Q: What surface does this minibinder cover on its target, the endospore appendages core domain-containing protein?

A: It covers a stretch of beta sheet, with an exposed strand edge for backbone pairing and a face of small and aromatic residues bordered by charged ones. All structures and outcomes here are computed, not measured, with each replacement judged by how a structure predictor rates the interface.

Q: The target sequence is: MACNCSVTALTCCPDESNNFVQDKVCNPWSSSEASTFTVYGNNINQNIVGTGYLTYDVGPGVSPANAITVNVLDSGGGIIQTFTVTEGMSVAFTFRRFDVIQIVTPATPVGTYQGEFCITTRYVMS

The starting binder is: DLEIRFKANGVFIWIYRDGKRIWFEEDPAGEITDYTFKLPKKIKGLKSGDVLQIAPFYDDEELNSVTPSLQIILN

The predicted pose of the binder on its target:
Amino acid sequence: MACNCSVTALTCCPDESNNFVQDKVCNPWSSSEASTFTVYGNNINQNIVGTGYLTYDVGPGVSPANAITVNVLDSGGGIIQTFTVTEGMSVAFTFRRFDVIQIVTPATPVGTYQGEFCITTRYVMS
Amino acid sequence: DLEIRFKANGVFIWIYRDGKRIWFEEDPAGEITDYTFKLPKKIKGLKSGDVLQIAPFYDDEELNSVTPSLQIILN
């Protein structure tokens, strides 16, 4: 039940054949201009699974004109998932075999877009 | 009393007061199960106007998932 875990992406509760690594990333995100920016980039040459959430806490103007778009890309730059998030909304997700997660803020209304992104990723290490 | 039932691997819970997060919880269940959330008994100190957000998450299938939160304004 209870496990001691390192702050790195190491397994917490070893099992019969436990060969995976787990990593958690939580950061606020913010943008003050229309942009596409990366909130997660996979630097590991392995297929990963990630479960987490994105919150969109504060944005300029009014919903839904201030909605943001989230894109999930594979290693070839292909979009495997895309969805919109309105101000005040949070979204839980699980993505598999992805490389990049991006936020796209709209050109208007102008102002600061803010929220939080958290993901726990895991992959098998042999 | 507020009671929410869903089937999920766990749940994320956020509570906001005046636009500021006053509570966050991740409650993993391990396997997909009937999950019952009961607001008054689990979270203390809530006031009228607080905003509760609940989002189930899924982590035991080969499929991607995207689940927007359920938003409830307490009165």
């Amino acid at each position: 039940m209870a496990c001691n875990c390192s702050v790195t992406a190491l397994t917490c509760c070893p099992d019969e054949s436990n060969n995976f690594v787990q990593d958690k990333v939580c950061n606020p995100w913010s943008s003050s201009e229309a942009s596409t920016f990366t909130v997660y980039g996979n630097n590991i040459n392995q297929n990963i699974v990630g479960t987490g959430y994105l919150t969109y806490d504060v944005g300029p103007g009014v919903s839904p004109a201030n909605a943001i778009t989230v894109n999930v890309l594979d290693s070839g730059g292909g979009i495997i998932q895309t969805f919109t998030v309105t101000e005040g909304m949070s979204v839980a997700f699980t993505f598999r075999r992805f490389d990049v997660i991006q936020i796209v803020t709209p050109a208007t209304p102008v102002g600061t877009y803010q929220g939080e992104f958290c993901i726990t990723t895991r992959y098998v290490m042999s | 009393d507020l009671e929410i039932r869903f089937k999920a691997n766990g749940v994320f819970i956020w509570i906001y007061r005046d636009g500021k997060r006053i509570w966050f919880e991740e409650d993993p269940a391990g396997e997909i199960t009937d999950y019952t959330f009961k607001l008054p008994k689990k979270i203390k100190g809530l006031k009228s106007g607080d905003v509760l957000q609940i989002a189930p998450f899924y982590d035991d299938e080969e499929l991607n998932s995207v689940t927007p939160s359920l938003q409830i304004i307490l009165n």

How do they fit together?

A: Binder Ser65, Thr67 and Ser69 pair backbones with target Thr94, Ala92 and Ser90. Binder Phe12, Trp14 and Phe24 gather around target Tyr53, and a binder loop runs past target Arg96.

Q: What does W14F do?

A: It is expected to enhance affinity and is carried forward. In the binder's first strand, phenylalanine rests against target Tyr53, Thr55 and Ser90, just as tryptophan does. Elsewhere, binder Ser69 gains a hydrogen bond to target Ser90, and binder Gln71 meets target Met89. The smaller ring may let the sheets settle together more closely.

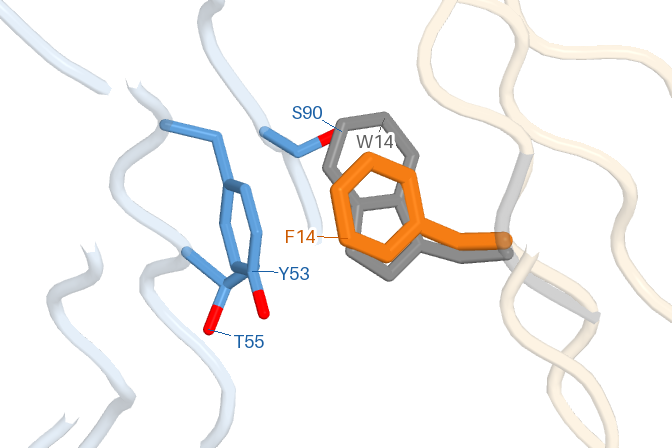
W14F is shown with target Tyr53, Thr55 and Ser90, with the old side chain gray, the new one orange and the target residues blue. Dashes in these pictures mark polar contacts in a single prediction; a bond that most other predictions lack is treated as absent in the text.

Q: How about F12E+R21M+D59H?

A: This mutant is predicted to bind far worse than the best design so far, and is dropped. Before the change, binder Phe12 covers target Gly52, Tyr53 and Ala92, while binder Arg21 and Asp59 form salt bridges with target Glu116 and Arg122, respectively. Afterward, the binder cannot be placed reliably. Putting a charge on a largely nonpolar patch and removing the bridges could both hurt, but their effects cannot be separated.

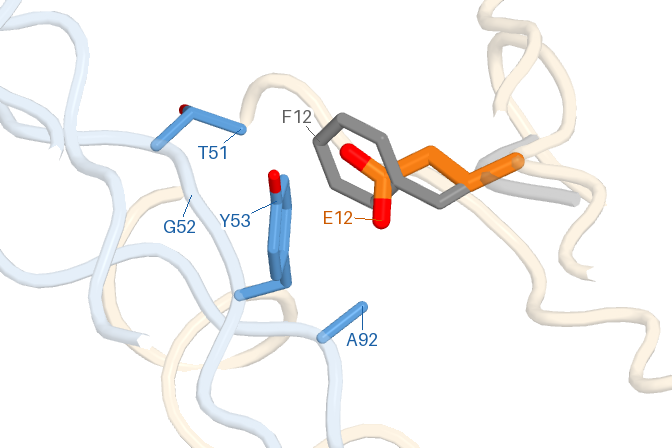
F12E is overlaid on the earlier design's pose beside target Thr51, Gly52, Tyr53 and Ala92.

Q: And W23F?

A: Predicted affinity is about the same, so tryptophan stays. Neither ring at this position in the binder's second strand makes lasting contact with the target.

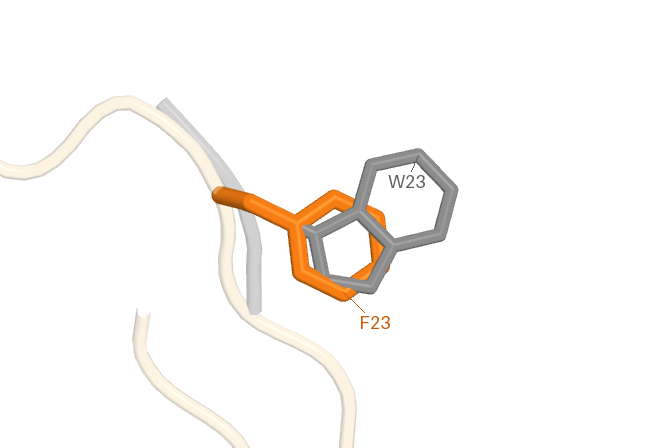
W23F is shown with no target residue near enough to draw.

Q: What happens with E62I?

A: It performs much the same in silico and is not kept. In the binder's loop, Glu62 only grazes target Arg96, whereas isoleucine hydrogen-bonds to it through the backbone. That bond does not use the new side chain and brings no evident gain.

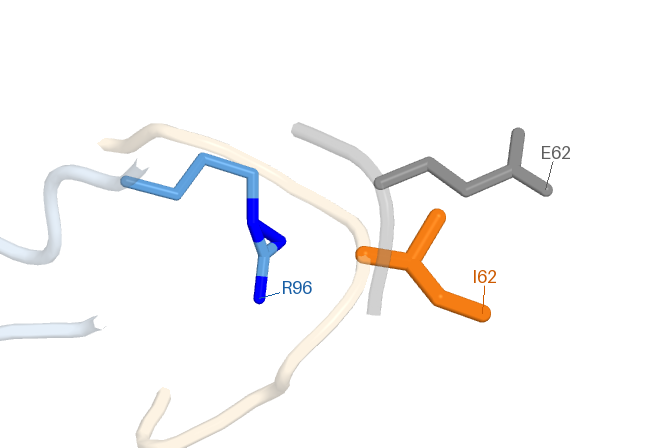
E62I is shown beside target Arg96.

Q: What about F14P?

A: It gives a far poorer predicted binder, so Phe14 remains. The ring that lies against target Tyr53, Thr55 and Ser90 is gone, and no dependable arrangement of the complex emerges. Proline also lacks a backbone amide hydrogen and restricts the chain's angles, so it probably disturbs the strand itself.

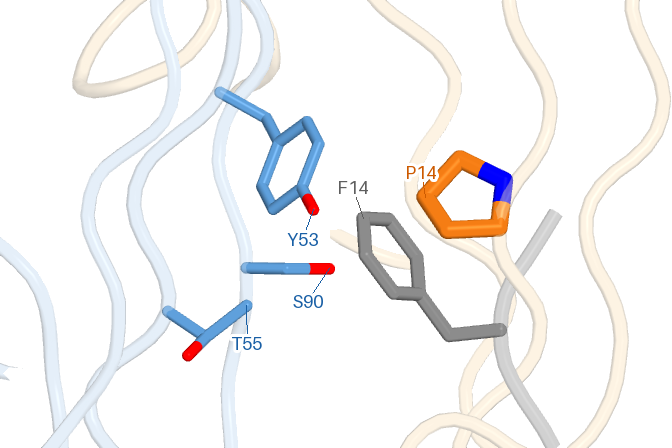
F14P is overlaid on the earlier design's pose with target Tyr53, Thr55 and Ser90.

Q: How does V66L fare?

A: It is expected to reduce affinity, and valine is retained. From the binder's pairing strand, Val66 nestles against target Gln81, Phe83 and Phe95. Leucine keeps target Phe83 and reaches Val91 but loses the others. Both are hydrophobic, so shape is the likely issue: the shorter, beta-branched valine suits a strand and seems to fit this spot better.

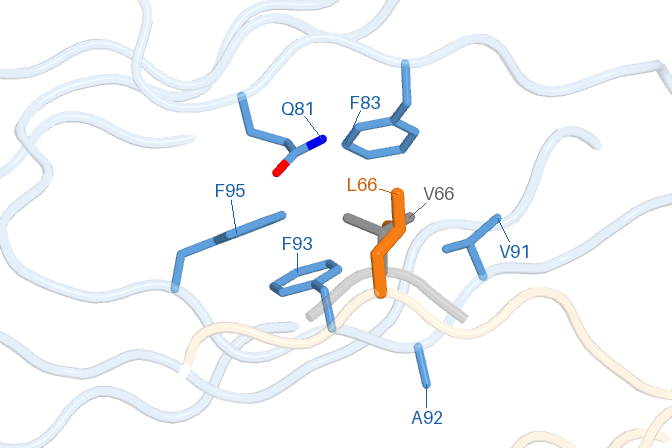
V66L is shown among target Gln81, Phe83, Val91 and Phe95.

Q: What comes of F12Q+D59N+S69Q?

A: It underperforms by a wide margin in silico and is discarded. It removes the binder's Phe12 ring from target Tyr53, the Asp59 charge from target Arg122 and the Ser69 hydroxyl from target Ser90. The resulting placement is too uncertain to reveal new contacts. Both mutants that make binder position 12 polar fare badly, suggesting that the ring matters, though both also change Asp59 and another residue.

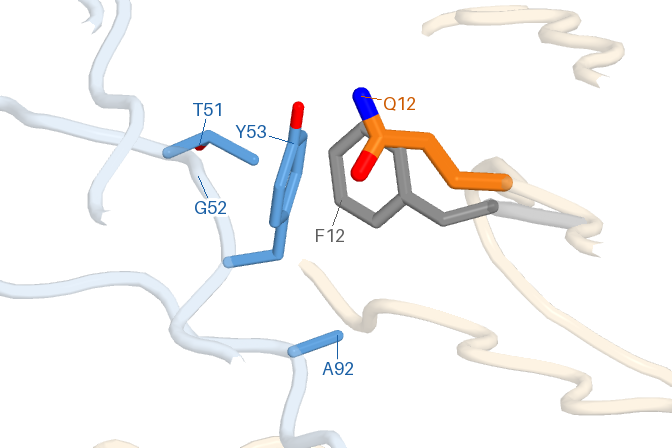
F12Q is overlaid on the earlier design's pose near target Thr51, Gly52, Tyr53 and Ala92.

Q: And E61N?

A: It is predicted to bind about equally well, and glutamate stays. This binder loop residue hydrogen-bonds to target Arg96 through its backbone in both versions, which may explain why the side chain matters little.

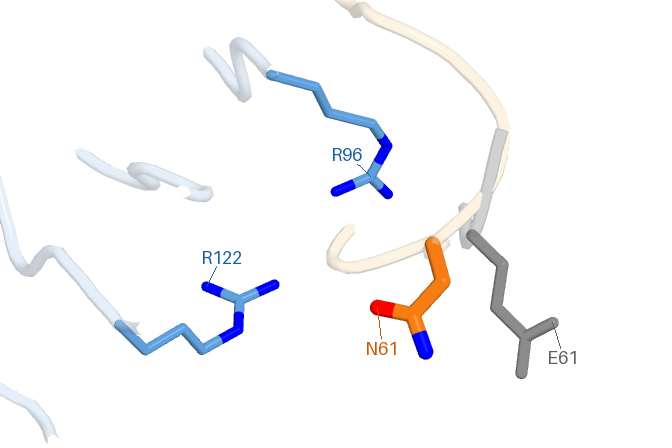
E61N is shown with target Arg96 and Arg122.

Q: What does R21K+L63Y+S69A do?

A: Expected affinity hardly moves, so the mutant is set aside. Binder Lys21 keeps arginine's salt bridge to target Glu116, adding another to Asp57 and a hydrogen bond to Thr55. Binder Tyr63, like leucine, merely brushes target Arg96. Binder Ala69 gives up the hydroxyl's bonds but still pairs backbones with target Ser90.

Elsewhere, binder Tyr16 gains a hydrogen bond to target Ser90, while binder Asp59 and Gln71 lose their contacts with target Arg122 and Met89. The gains and losses may cancel.

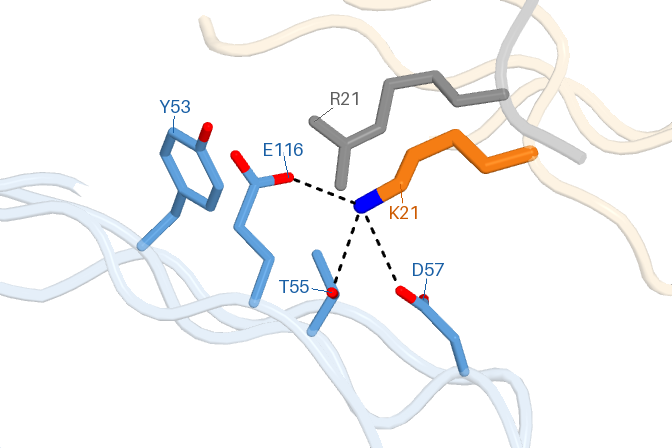
R21K is shown with target Tyr53, Thr55, Asp57 and Glu116.

Q: How about P28D?

A: It is predicted to bind better and joins W14F in the best design so far. The contacts do not explain why: neither residue steadily touches the target, and binder Ser65 even loses a hydrogen bond to the backbone of target Thr94. Removing proline might relax the binder's second strand.

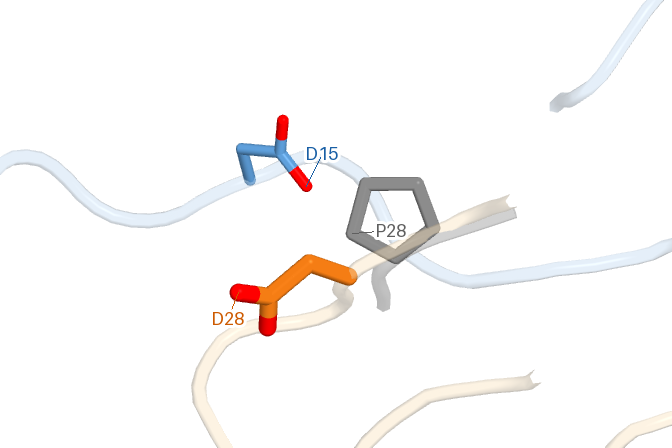
P28D is shown near target Asp15, with the old binder laid onto the new pose.

Q: What happens with N64L?

A: This is a poorer predicted binder and is not adopted. In the binder's loop, Asn64 leans on target Phe95 and hydrogen-bonds to the backbone of target Arg96. Leucine does neither, and binder Glu61 trades its backbone bond to target Arg96 for simple packing. Leucine is similar in size but has no side-chain amide, so that group probably anchors the loop.

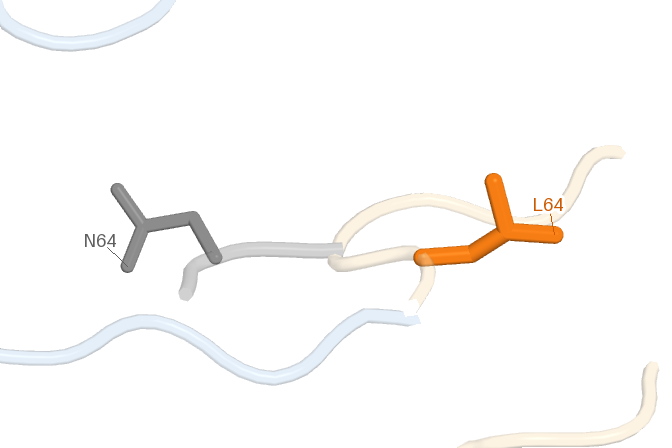
N64L is shown with the old binder laid onto the new pose and no target residue near enough to draw.

Q: And T33K+K42A+N64T?

A: It underperforms the best design so far in silico and is left behind. Binder positions 33, in the third strand, and 42, in a loop, have no consistent target contact before or after. Binder Thr64 still touches target Phe95 but lacks the bond to the Arg96 backbone. Leucine loses that bond too, making it a plausible cause, though the other replacements could contribute.

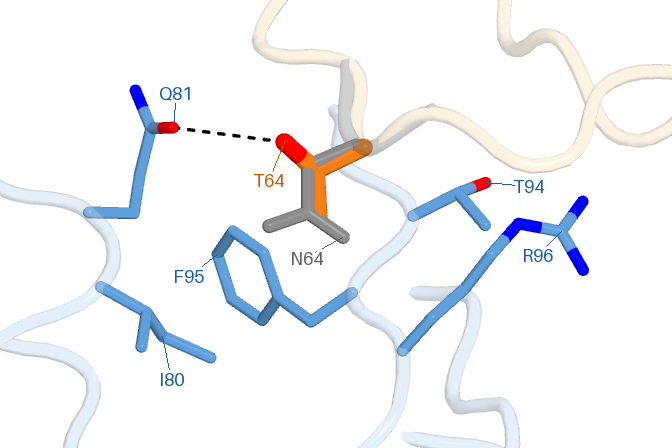
N64T is shown with target Ile80, Gln81, Thr94, Phe95 and Arg96.

Q: How does N9D fare?

A: Predicted binding is essentially unchanged, so asparagine remains. Neither residue engages the target from this site in the binder's first strand, and the added charge finds no partner there.

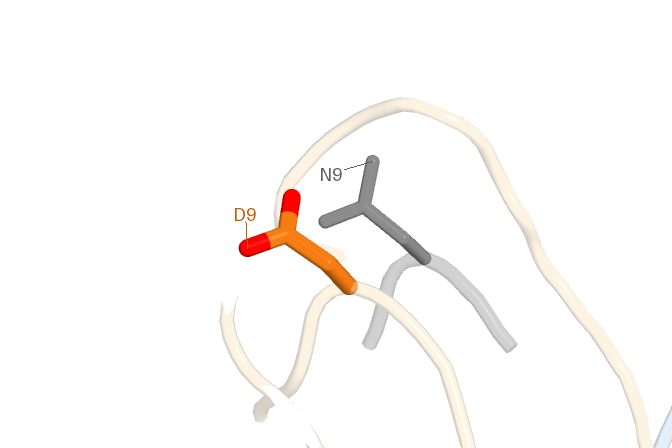
N9D is shown with no target residue within drawing range.

Q: What about K38L?

A: It is a comparable predicted binder and is not carried forward. This binder loop position has no stable hold on the target, whether charged or hydrophobic.

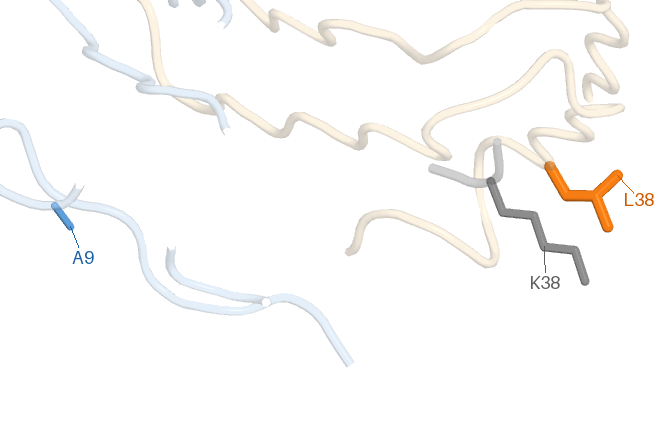
K38L is shown near target Ala9.

Q: What comes of I32L+Q53N+S69A?

A: It outperforms the best design so far in silico, and all three replacements are kept. Binder loop position 32 stays out of steady contact. In the binder's fourth strand, Asn53 preserves glutamine's hydrogen bonds to the target's Gly88 backbone and Ser90 side chain, loses the one to the Ser90 backbone, and rests on Ser90 instead of Met89. Binder Ala69 loses the hydroxyl's bonds but stays paired and packed with target Ser90, while binder Gln71 gains a bond to the backbone of target Gly88.

Smaller side chains may fit this edge more snugly, but no single replacement can take the credit. S69A also appears in an earlier mutant that shows no gain.

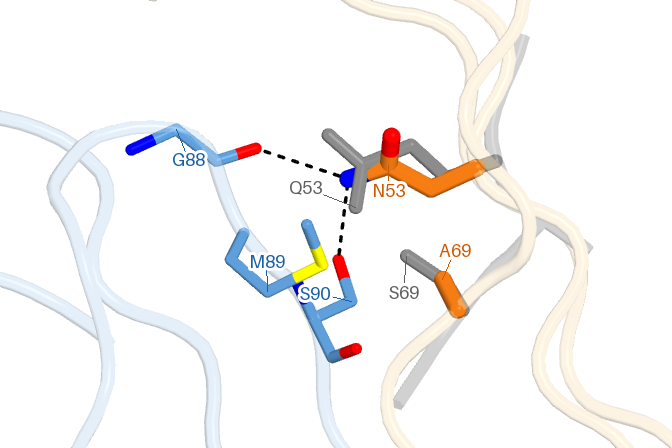
Q53N+S69A is shown with target Gly88, Met89 and Ser90.

Q: And G19K?

A: It is expected to leave affinity about where it is, so glycine stays. In a binder loop, Gly19 skims target Asp57 and Val58, while lysine lies against Val58 and forms a salt bridge with target Glu87. The cost of restraining a flexible side chain and stripping away its water may offset those contacts.

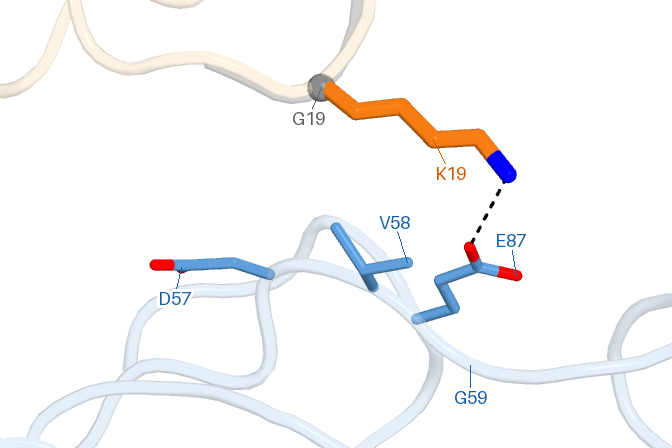
G19K is shown with target Asp57, Val58, Gly59 and Glu87.

Q: Which design comes out best overall?

A: The one carrying W14F+P28D+I32L+Q53N+S69A, which is predicted to bind far better than the start and has a confidently modelled interface.

Its sequence is: DLEIRFKANGVFIFIYRDGKRIWFEEDDAGELTDYTFKLPKKIKGLKSGDVLNIAPFYDDEELNSVTPALQIILN

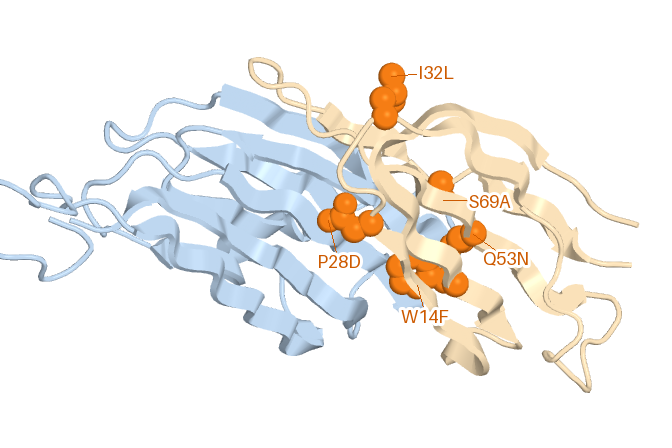
The whole final complex is shown with the target pale blue, the binder pale orange and side chains that differ from the start as orange spheres.

Q: What does this target want from a binder?

A: The predictions favor backbone pairing from binder positions 65, 67 and 69 to target Thr94, Ala92 and Ser90, together with aromatic rings at binder positions 12, 14 and 24 around target Tyr53. At 14, phenylalanine is preferred to tryptophan. Near target Phe95, they favor a compact valine at binder position 66 and an asparagine at 64 that reaches the target's Arg96 backbone.

They also favor aspartate over proline at binder position 28, and the smaller Asn53 and Ala69 as a set with Leu32. Binder Arg21, Glu26 and Asp59 supply salt bridges around the rim, but extra bridges bring no clear predicted gain. The changes to avoid are proline at binder position 14, leucine at 66, loss of the amide at 64 and, probably, a polar residue at 12.